Target, a DUF1508 domain-containing protein from Flavobacteriaceae: MALFVISKQESGNYRFTFTLRKGNPVLTGISCREKPDCEAIIAAMKEHIGLFTVTRKHTPSGRYFFRLSRGGLVLATSRKFTTLLRLSKAIENVTEQIAEAEILDFSGNEDVFAGSSR

Starting design, a 65-residue minibinder: EEEDIEKKLFDIWARNYDDLVKEFRRFEERRRRGGASEEEEEEIEEFREQLKAFEEFAKEFERAQ

Here is the predicted structure of the unmutated complex.
């Protein structure tokens, strides 16, 4: 099952990762102060992945990765890959699987009161 | 419809810009103290590029308004 996982960072901010079916985590989202912002990015990707721009990058260490952006705003960054072929396959798989991904919230619920105030 | 999504994402980025800058500065300080790995160095550069991309998007977004 392709999966978004929301977690809470040390700073108290929220971030998601996205995992392909039978794969390792492939995308990490930008850090968000509010959980609903994190959720809104996930929803936008699930509903409108075709509107996002995929930008391929090459690192000084000889690895490859990609970013998903809209209008130049980066919303998620991929893990690093050893070849362009693996990179291209990852992009294809993300595009194919992201709409049907489930969402798992590991952010740990704060107190009911803290969660209610969001 | 496409404009609604761009506005939402711009608003999200704008809301989180200060926190993203703070995270970037924490990484820079850790690097200065000699704690940064090669992976952390690459993350710092990625943050720098993301901040630049936000500036460029903000210009385009305001122009489209």
């Amino acid at each position: 099952m392709a999966l978004f996982v929301i977690s809470k960072q040390e700073s108290g901010n929220y971030r998601f990762t996205f995992t392909l079916r039978k794969g390792n985590p492939v995308l990490t989202g930008i850090s968000c102060r509010e959980k609903p912002d994190c959720e809104a990015i996930i929803a936008a990707m699930k509903e409108h992945i075709g509107l996002f721009t995929v930008t391929r990058k090459h690192t000084p260490s000889g690895r490859y990765f990609f970013r998903l952006s809209r209008g130049g705003l980066v919303l998620a960054t991929s893990r690093k890959f050893t070849t362009l072929l693996r990179l291209s396959k990852a992009i294809e798989n993300v595009t194919e699987q992201i709409a049907e991904a489930e969402i798992l919230d590991f952010s740990g619920n704060e107190d009911v009161f803290a969660g209610s105030s969001r | 419809e496409e404009e609604d999504i761009e506005k939402k994402l711009f608003d999200i980025w704008a809301r989180n810009y200060d926190d993203l800058v703070k995270e970037f500065r924490r990484f820079e300080e850790r690097r200065r103290r000699g704690g940064a790995s090669e992976e952390e160095e690459e993350e710092i550069e990625e943050f720098r590029e993301q901040l630049k991309a936000f500036e460029e998007f903000a210009k385009e977004f305001e122009r489209a308004q």

The binder met the target with two helices. Helix 1 ran past the target's helical residues Asp37, Ile41, His48 and Leu51, its Ile30–Arg33 loop, and its strand residues Arg70 and Leu73–Leu75. Helix 2 faced the target's strand residues Lys57, Phe65, Arg67, Leu73 and Val74, along with loops at Ser61 and Gly71.

All structures and binding effects described here were computed, and none was measured. Each mutant carried one substitution in the binder and was compared with the baseline, the best design up to that point.

## Mutant 1: p.Ala53Leu

Ala53, in binder helix 2, only grazed target Gly72. Its replacement with leucine was predicted to be neutral, and the substitution was not kept. Leu53 made the same marginal contact, so the added bulk apparently found little surface to bury.

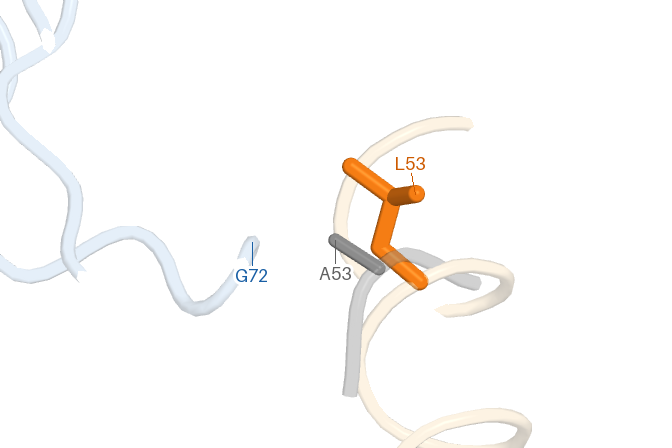
The p.Ala53Leu substitution beside target Gly72, with the old side chain in gray, the new one in orange and target residues in blue. Throughout, dashed lines are the polar contacts of just the one model drawn; a bond that most other predictions lack is treated as absent in the text.

## Mutant 2: p.Glu42Thr

Glu42, in helix 2, formed a hydrogen bond with Ser61 in a target loop. With threonine here, predicted affinity was essentially unchanged, and the baseline stood. The shorter side chain gave up that bond and merely brushed target Thr59 and Pro60, suggesting that the bond contributed little.

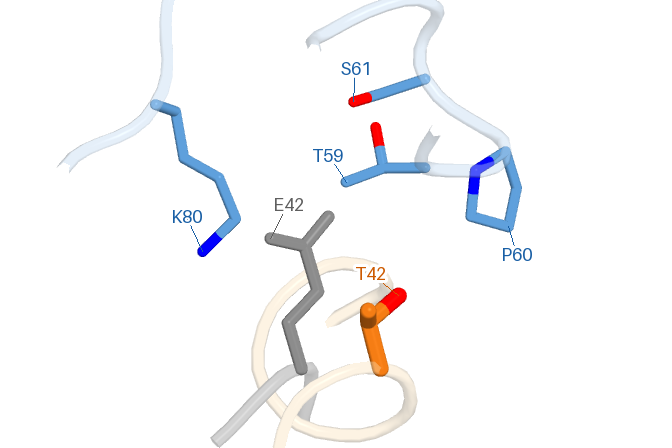
The p.Glu42Thr substitution with target Thr59, Pro60, Ser61 and Lys80.

## Mutant 3: p.Glu6Leu

Glu6, in helix 1, lay against target Arg70 and formed a salt bridge with it. The leucine mutant was predicted to bind much more tightly and became the baseline.

Leu6 still rested on Arg70, although the salt bridges from binder positions 2 and 6 to that arginine were both gone. Elsewhere, binder Leu20 reached target Ile30, Phe57 reached target Gly72, and Glu42 bonded to the backbone of target Ser61. Exposed ion pairs often yield little because water competes for both charges. Leucine probably did better by covering the arginine's hydrocarbon stem and extending the nonpolar face formed by binder Leu9 and Phe10.

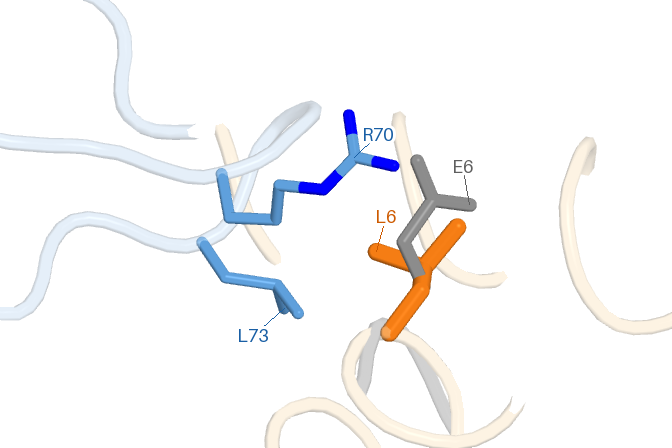
The p.Glu6Leu substitution with target Arg70 and Leu73.

## Mutant 4: p.Glu46Asn

In the new baseline, Glu46 of helix 2 formed salt bridges with target Lys57 and Arg67 and contacted target Phe65. Asparagine sharply decreased predicted affinity and was discarded.

Asn46 touched only Arg67. Binder Ala53 moved closer to target Gly72, but Trp13 and Leu20 both lost target Ile30, and Glu42 lost its bond to the backbone of target Ser61. These distant changes suggested a shift of the whole binder, so the missing charge need not have been the cause. Asparagine's low helix propensity may have contributed.

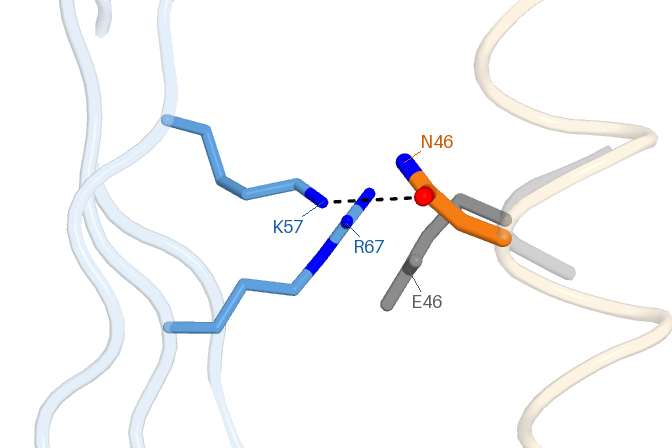
The p.Glu46Asn substitution with target Lys57 and Arg67, the old binder superposed on the new pose.

## Mutant 5: p.Glu46Tyr

The same glutamate, with its links to target Lys57, Phe65 and Arg67, was next changed to tyrosine. This was predicted to be strongly deleterious, so Glu46 stayed.

Tyr46 leaned on target Arg67 and Val74, and binder Glu38 gained contact with target Pro60. However, binder Phe10 lost target Leu73, while Trp13 again lost Ile30 and Glu42 again lost the Ser61 backbone. Accommodating the ring may have displaced the binder at the expense of its hydrophobic contacts.

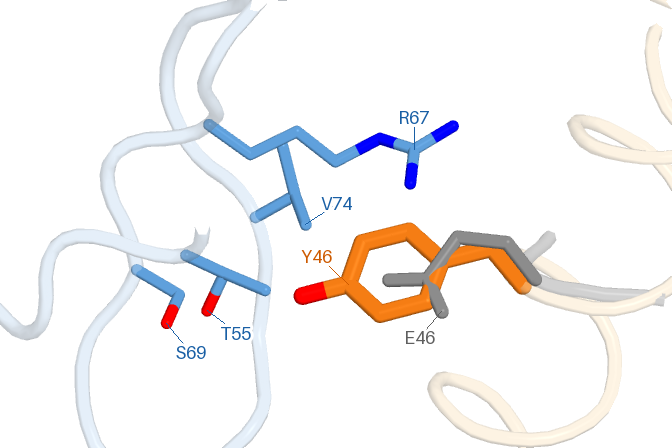
The p.Glu46Tyr substitution with target Thr55, Arg67, Ser69 and Val74, the old binder superposed on the new pose.

## Mutant 6: p.Asn16Asp

Asn16, in helix 1, sat against target Cys32 and hydrogen-bonded to target Asp37 and the backbone of Arg33. Aspartate was predicted to diminish binding severely and was rejected. No reliable pose emerged, so its contacts could not be assigned. Aspartate matches asparagine in size but lacks the amide hydrogen-bond donor, and its negative charge would probably be repelled by Asp37.

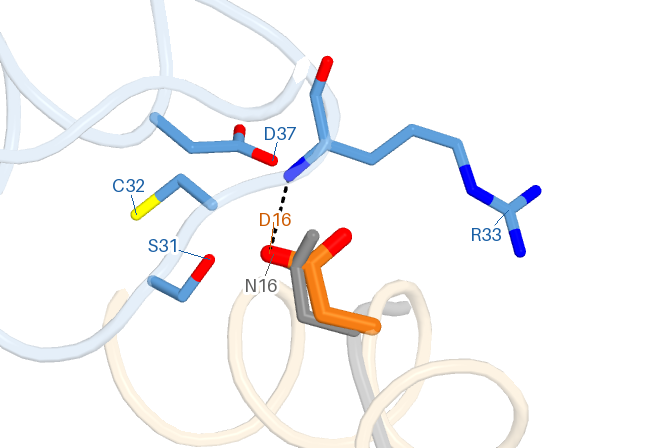
The p.Asn16Asp substitution with target Ser31, Cys32, Arg33 and Asp37.

## Mutant 7: p.Ile12Lys

Ile12, in helix 1, rested on Asp37 and Ile41 of a target helix. Predicted affinity decreased steeply with lysine, and the baseline was retained. This complex also could not be modelled with confidence. Although lysine could in principle pair with Asp37, the likely cost was exchanging a branched hydrophobic group for a charge beside Ile41.

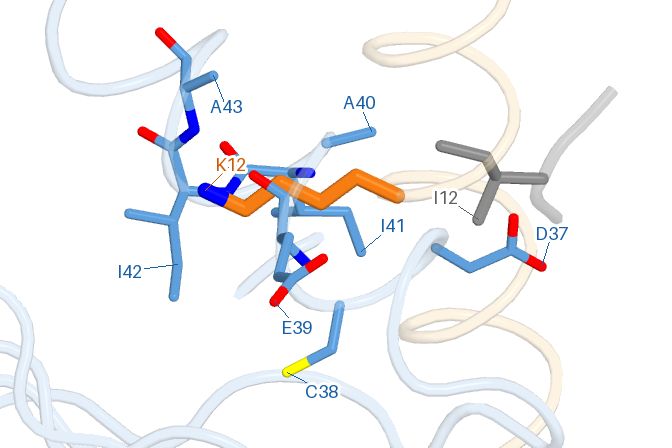
The p.Ile12Lys substitution with target residues Asp37 to Ala43, the mutant superposed on the baseline pose.

## Mutant 8: p.Gln50Met

Gln50, in helix 2, contacted Val74 on a target strand. Methionine was predicted to boost binding, and this mutant became the baseline, now carrying p.Glu6Leu + p.Gln50Met.

Met50 kept Val74 and also reached target Ile30. A flexible nonpolar side chain plausibly suited these aliphatic residues better than an amide did. The surrounding contacts rearranged as well. Binder Glu46 and Glu49 lost their salt bridges to target Arg67, with Glu46 instead hydrogen-bonding to it through the binder backbone and pairing with target Lys80. Binder Arg15 settled against target Asp37, and Glu42 left target Thr59.

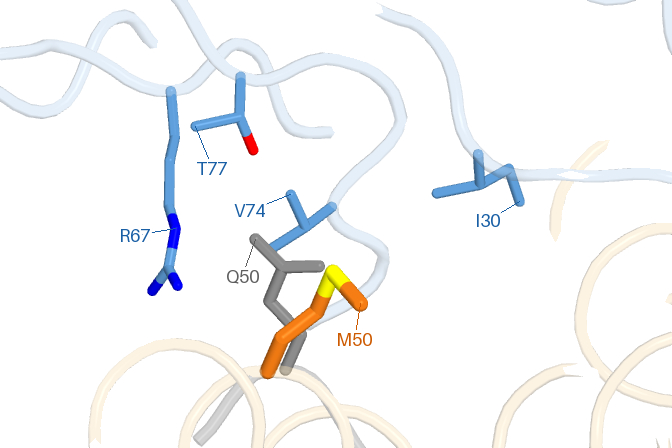
The p.Gln50Met substitution with target Ile30, Arg67, Val74 and Thr77.

## Mutant 9: p.Arg15Lys

Arg15, in helix 1, lay against target Asp37 in a salt bridge, and its backbone hydrogen-bonded to target Arg33. The lysine mutant was predicted to bind about as well as the baseline and was not adopted.

Lys15 preserved the pairing with Asp37 and added one with target Glu34. Binder Asp19 gained a hydrogen bond to target Asn13, while Asn16 lost its bond to Asp37. Either cation appeared adequate for this acidic patch.

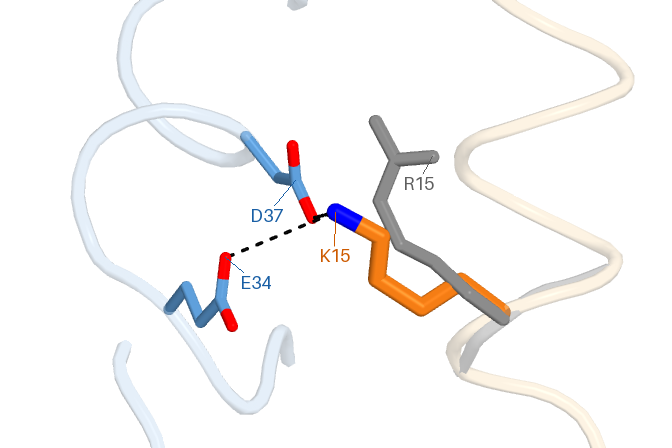
The p.Arg15Lys substitution with target Glu34 and Asp37.

## Mutant 10: p.Phe57Arg

Phe57, in helix 2, covered target Gly71, Gly72 and Leu73. The arginine mutant was predicted to bind more weakly, so phenylalanine was kept.

Arg57 still touched Gly71 and Leu73 and hydrogen-bonded to the Gly71 backbone, but it lost Gly72. Binder Arg15 also eased away from target Asp37. Glycines leave the backbone exposed, and a flat ring probably covered this loop better than a flexible, charged chain.

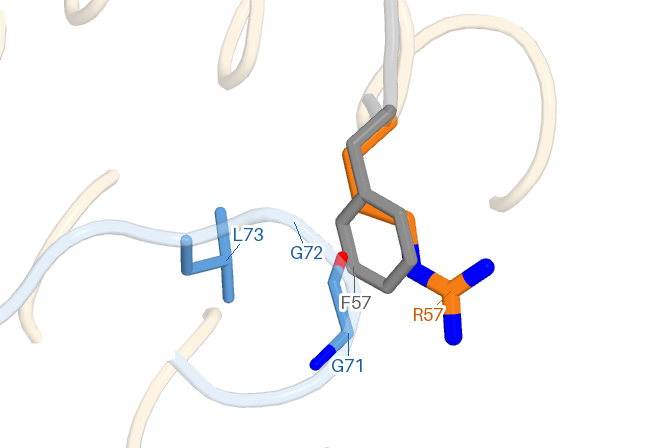
The p.Phe57Arg substitution with target Gly71, Gly72 and Leu73.

## Mutant 11: p.Phe54Leu

Phe54, in helix 2, joined binder Phe10, Trp13 and Phe57 around target Leu73. Leucine produced a large decrease in predicted affinity and was not carried forward.

Leu54 still touched Leu73, so the local contact did not explain the result. Binder Phe57 lost target Gly72, Glu42 lost the backbone of target Ser61, and Arg15 lay less closely on target Asp37, although Asp19 gained a bond to target Asn13. The larger ring may have been needed to support the neighbouring aromatics and position helix 2.

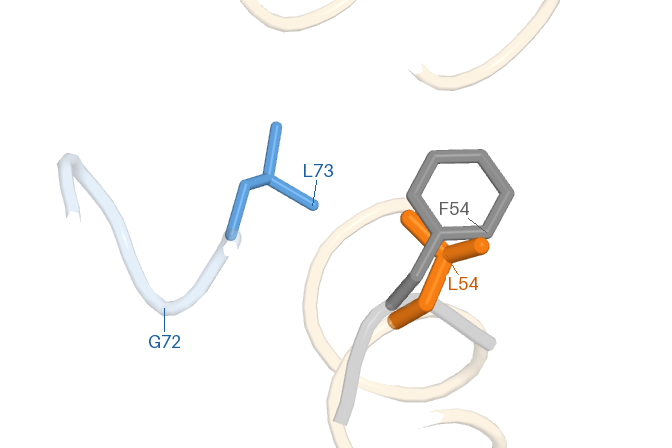
The p.Phe54Leu substitution with target Gly72 and Leu73.

## Mutant 12: p.Ala53Gly

Ala53, still only skimming target Gly72, was changed to glycine. Predicted affinity scarcely moved, and alanine remained. Gly53 was similarly peripheral, and binder Arg15 loosened against target Asp37. Together with the leucine mutant, this suggested that side-chain size mattered little here.

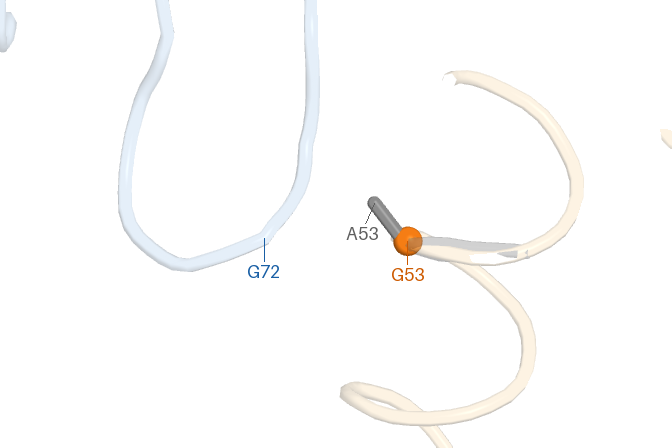
The p.Ala53Gly substitution beside target Gly72.

## Mutant 13: p.Leu20Tyr

Leu20, in helix 1, contacted target Ile30. Tyrosine was predicted to be neutral and did not enter the baseline.

Tyr20 kept Ile30, extended to target Ser31 and hydrogen-bonded to its backbone. Meanwhile, binder Asn16 lost its hydrogen bond to target Asp37, and Arg15 lost its close fit against the same residue. The gains and losses may have cancelled.

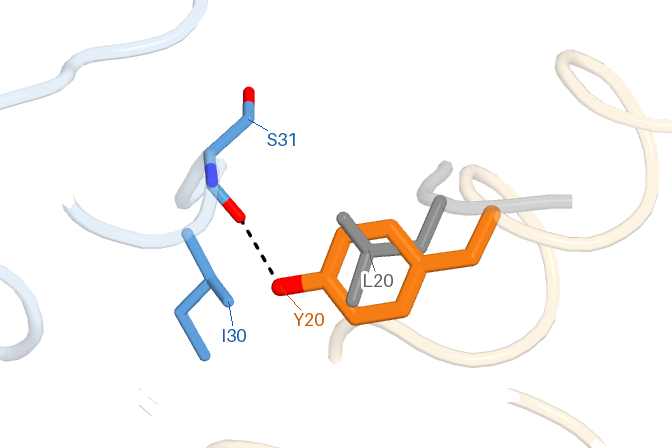
The p.Leu20Tyr substitution with target Ile30 and Ser31.

## Mutant 14: p.Glu42Asp

Glu42 now lay on target Pro60 and Ser61, hydrogen-bonding to both the side chain and backbone of the serine. Shortening it to aspartate left predicted binding about level, and the baseline was unchanged. Asp42 preserved those bonds and rested on target Thr59 and Pro60. As with threonine, the loop seemed to tolerate a shorter polar partner.

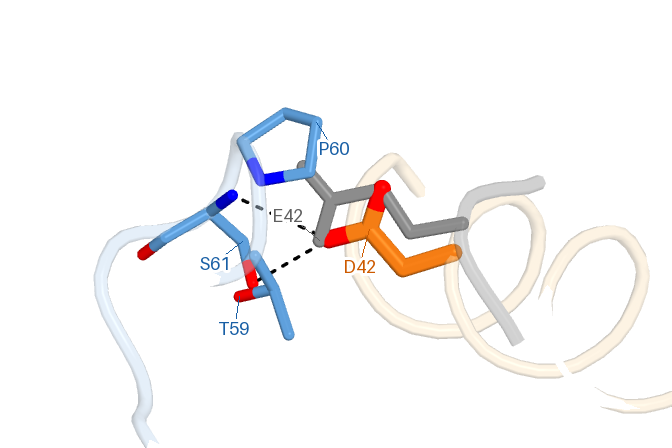
The p.Glu42Asp substitution with target Thr59, Pro60 and Ser61.

## Mutant 15: p.Asn16Tyr

Asn16 still touched target Cys32 and bonded to Asp37 and the Arg33 backbone. With tyrosine in its place, the binder was predicted to bind far more weakly, and the substitution was dropped.

Tyr16 retained those interactions, lay against Arg33 and Asp37, and added a bond to the backbone of target Glu34. Binder Glu49 also regained target Arg67. However, binder Trp13 lost target Ile30, and Arg15 loosened against Asp37. The ring probably pushed helix 1 out of its preferred position, which the extra local contacts could not offset.

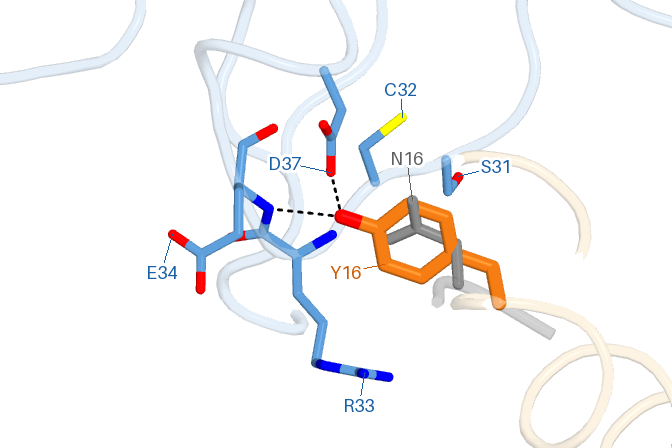
The p.Asn16Tyr substitution with target Ser31, Cys32, Arg33, Glu34 and Asp37.

## Mutant 16: p.Glu46Ala

In the Met50 baseline, Glu46 contacted target Phe65, paired with Lys80 and bonded through its own backbone to Arg67. Alanine was predicted to have no appreciable effect and was not retained.

Ala46 kept only the backbone bond. Binder Glu42 gained target Thr59 and Arg15 loosened against target Asp37, but Trp13 stayed on target Ile30. The charge was therefore apparently dispensable in this background. Asparagine and tyrosine may have done poorly by disturbing the pose, although they were tested before Met50 was introduced.

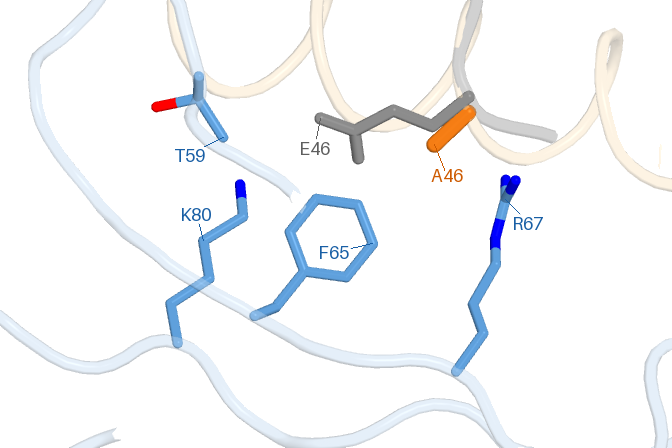
The p.Glu46Ala substitution with target Thr59, Phe65, Arg67 and Lys80.

## Mutant 17: p.Glu23Leu

Glu23, in helix 1, hydrogen-bonded to target Ser31. Predicted affinity held steady with leucine, and the baseline stood. Leu23 made no persistent contact with the target, implying that the original bond was of little value and that no hydrophobic partner lay within reach.

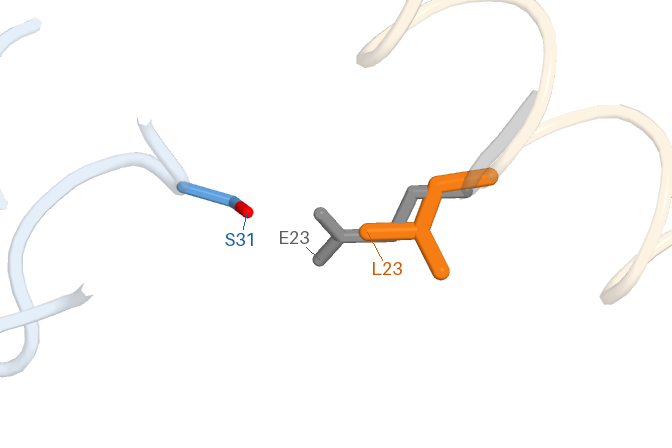
The p.Glu23Leu substitution beside target Ser31.

## Mutant 18: p.Leu20Ile

Leu20, the helix 1 neighbour of target Ile30, was replaced with its isomer isoleucine. The change was predicted to be neutral, so leucine stayed. Ile20 maintained the Ile30 contact, and binder Glu23 gained a salt bridge with target Arg15. As with tyrosine, the exact shape of the group covering Ile30 seemed unimportant.

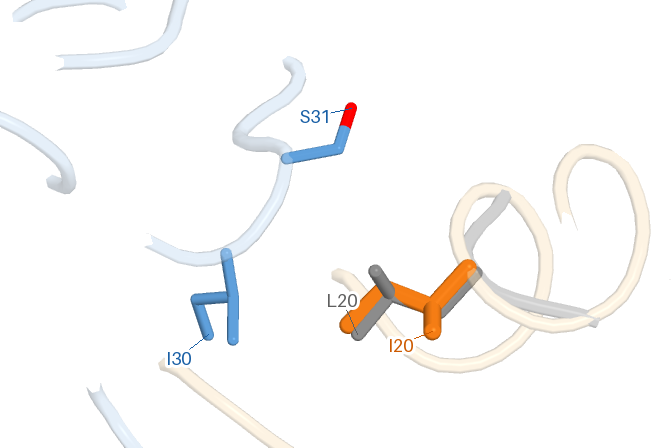
The p.Leu20Ile substitution with target Ile30 and Ser31.

## Final design and interface preferences

The best design was mutant 8, p.Glu6Leu + p.Gln50Met. It had a confidently modelled interface and was predicted to bind much more tightly than the starting design.

Final sequence: EEEDILKKLFDIWARNYDDLVKEFRRFEERRRRGGASEEEEEEIEEFREMLKAFEEFAKEFERAQ

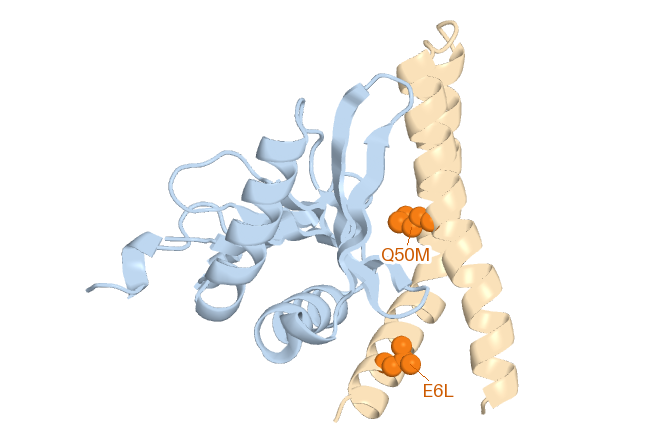
The final complex, with the target in pale blue, the binder in pale orange, and the side chains of p.Glu6Leu + p.Gln50Met as orange spheres.

The predictions favored a continuous hydrophobic face across both binder helices: leucine at position 6 against target Arg70, isoleucine at 12 against target Ile41, methionine at 50 between target Ile30 and Val74, and phenylalanines at 54 and 57 over target Leu73 and the adjoining glycine loop. Binder Leu9, Phe10 and Trp13 completed this face but were never varied. Trp13 lost target Ile30 in several of the poorest mutants, suggesting that this contact was worth preserving.

Among polar positions, the predictions favored the compact, neutral amide of Asn16 beside target Cys32, Arg33 and Asp37. Position 15 accepted arginine or lysine, and position 46 accepted glutamate or, alongside Met50, alanine. Positions 20, 23, 42 and 53 tolerated every substitution tried, without predicted gain.

The predictions disfavored a positive charge at 12 or 57, a smaller aliphatic residue at 54, aspartate or tyrosine at 16, and asparagine or tyrosine at 46. Overall, they favored nonpolar coverage that preserved the binder's pose over additional exposed salt bridges or hydrogen bonds.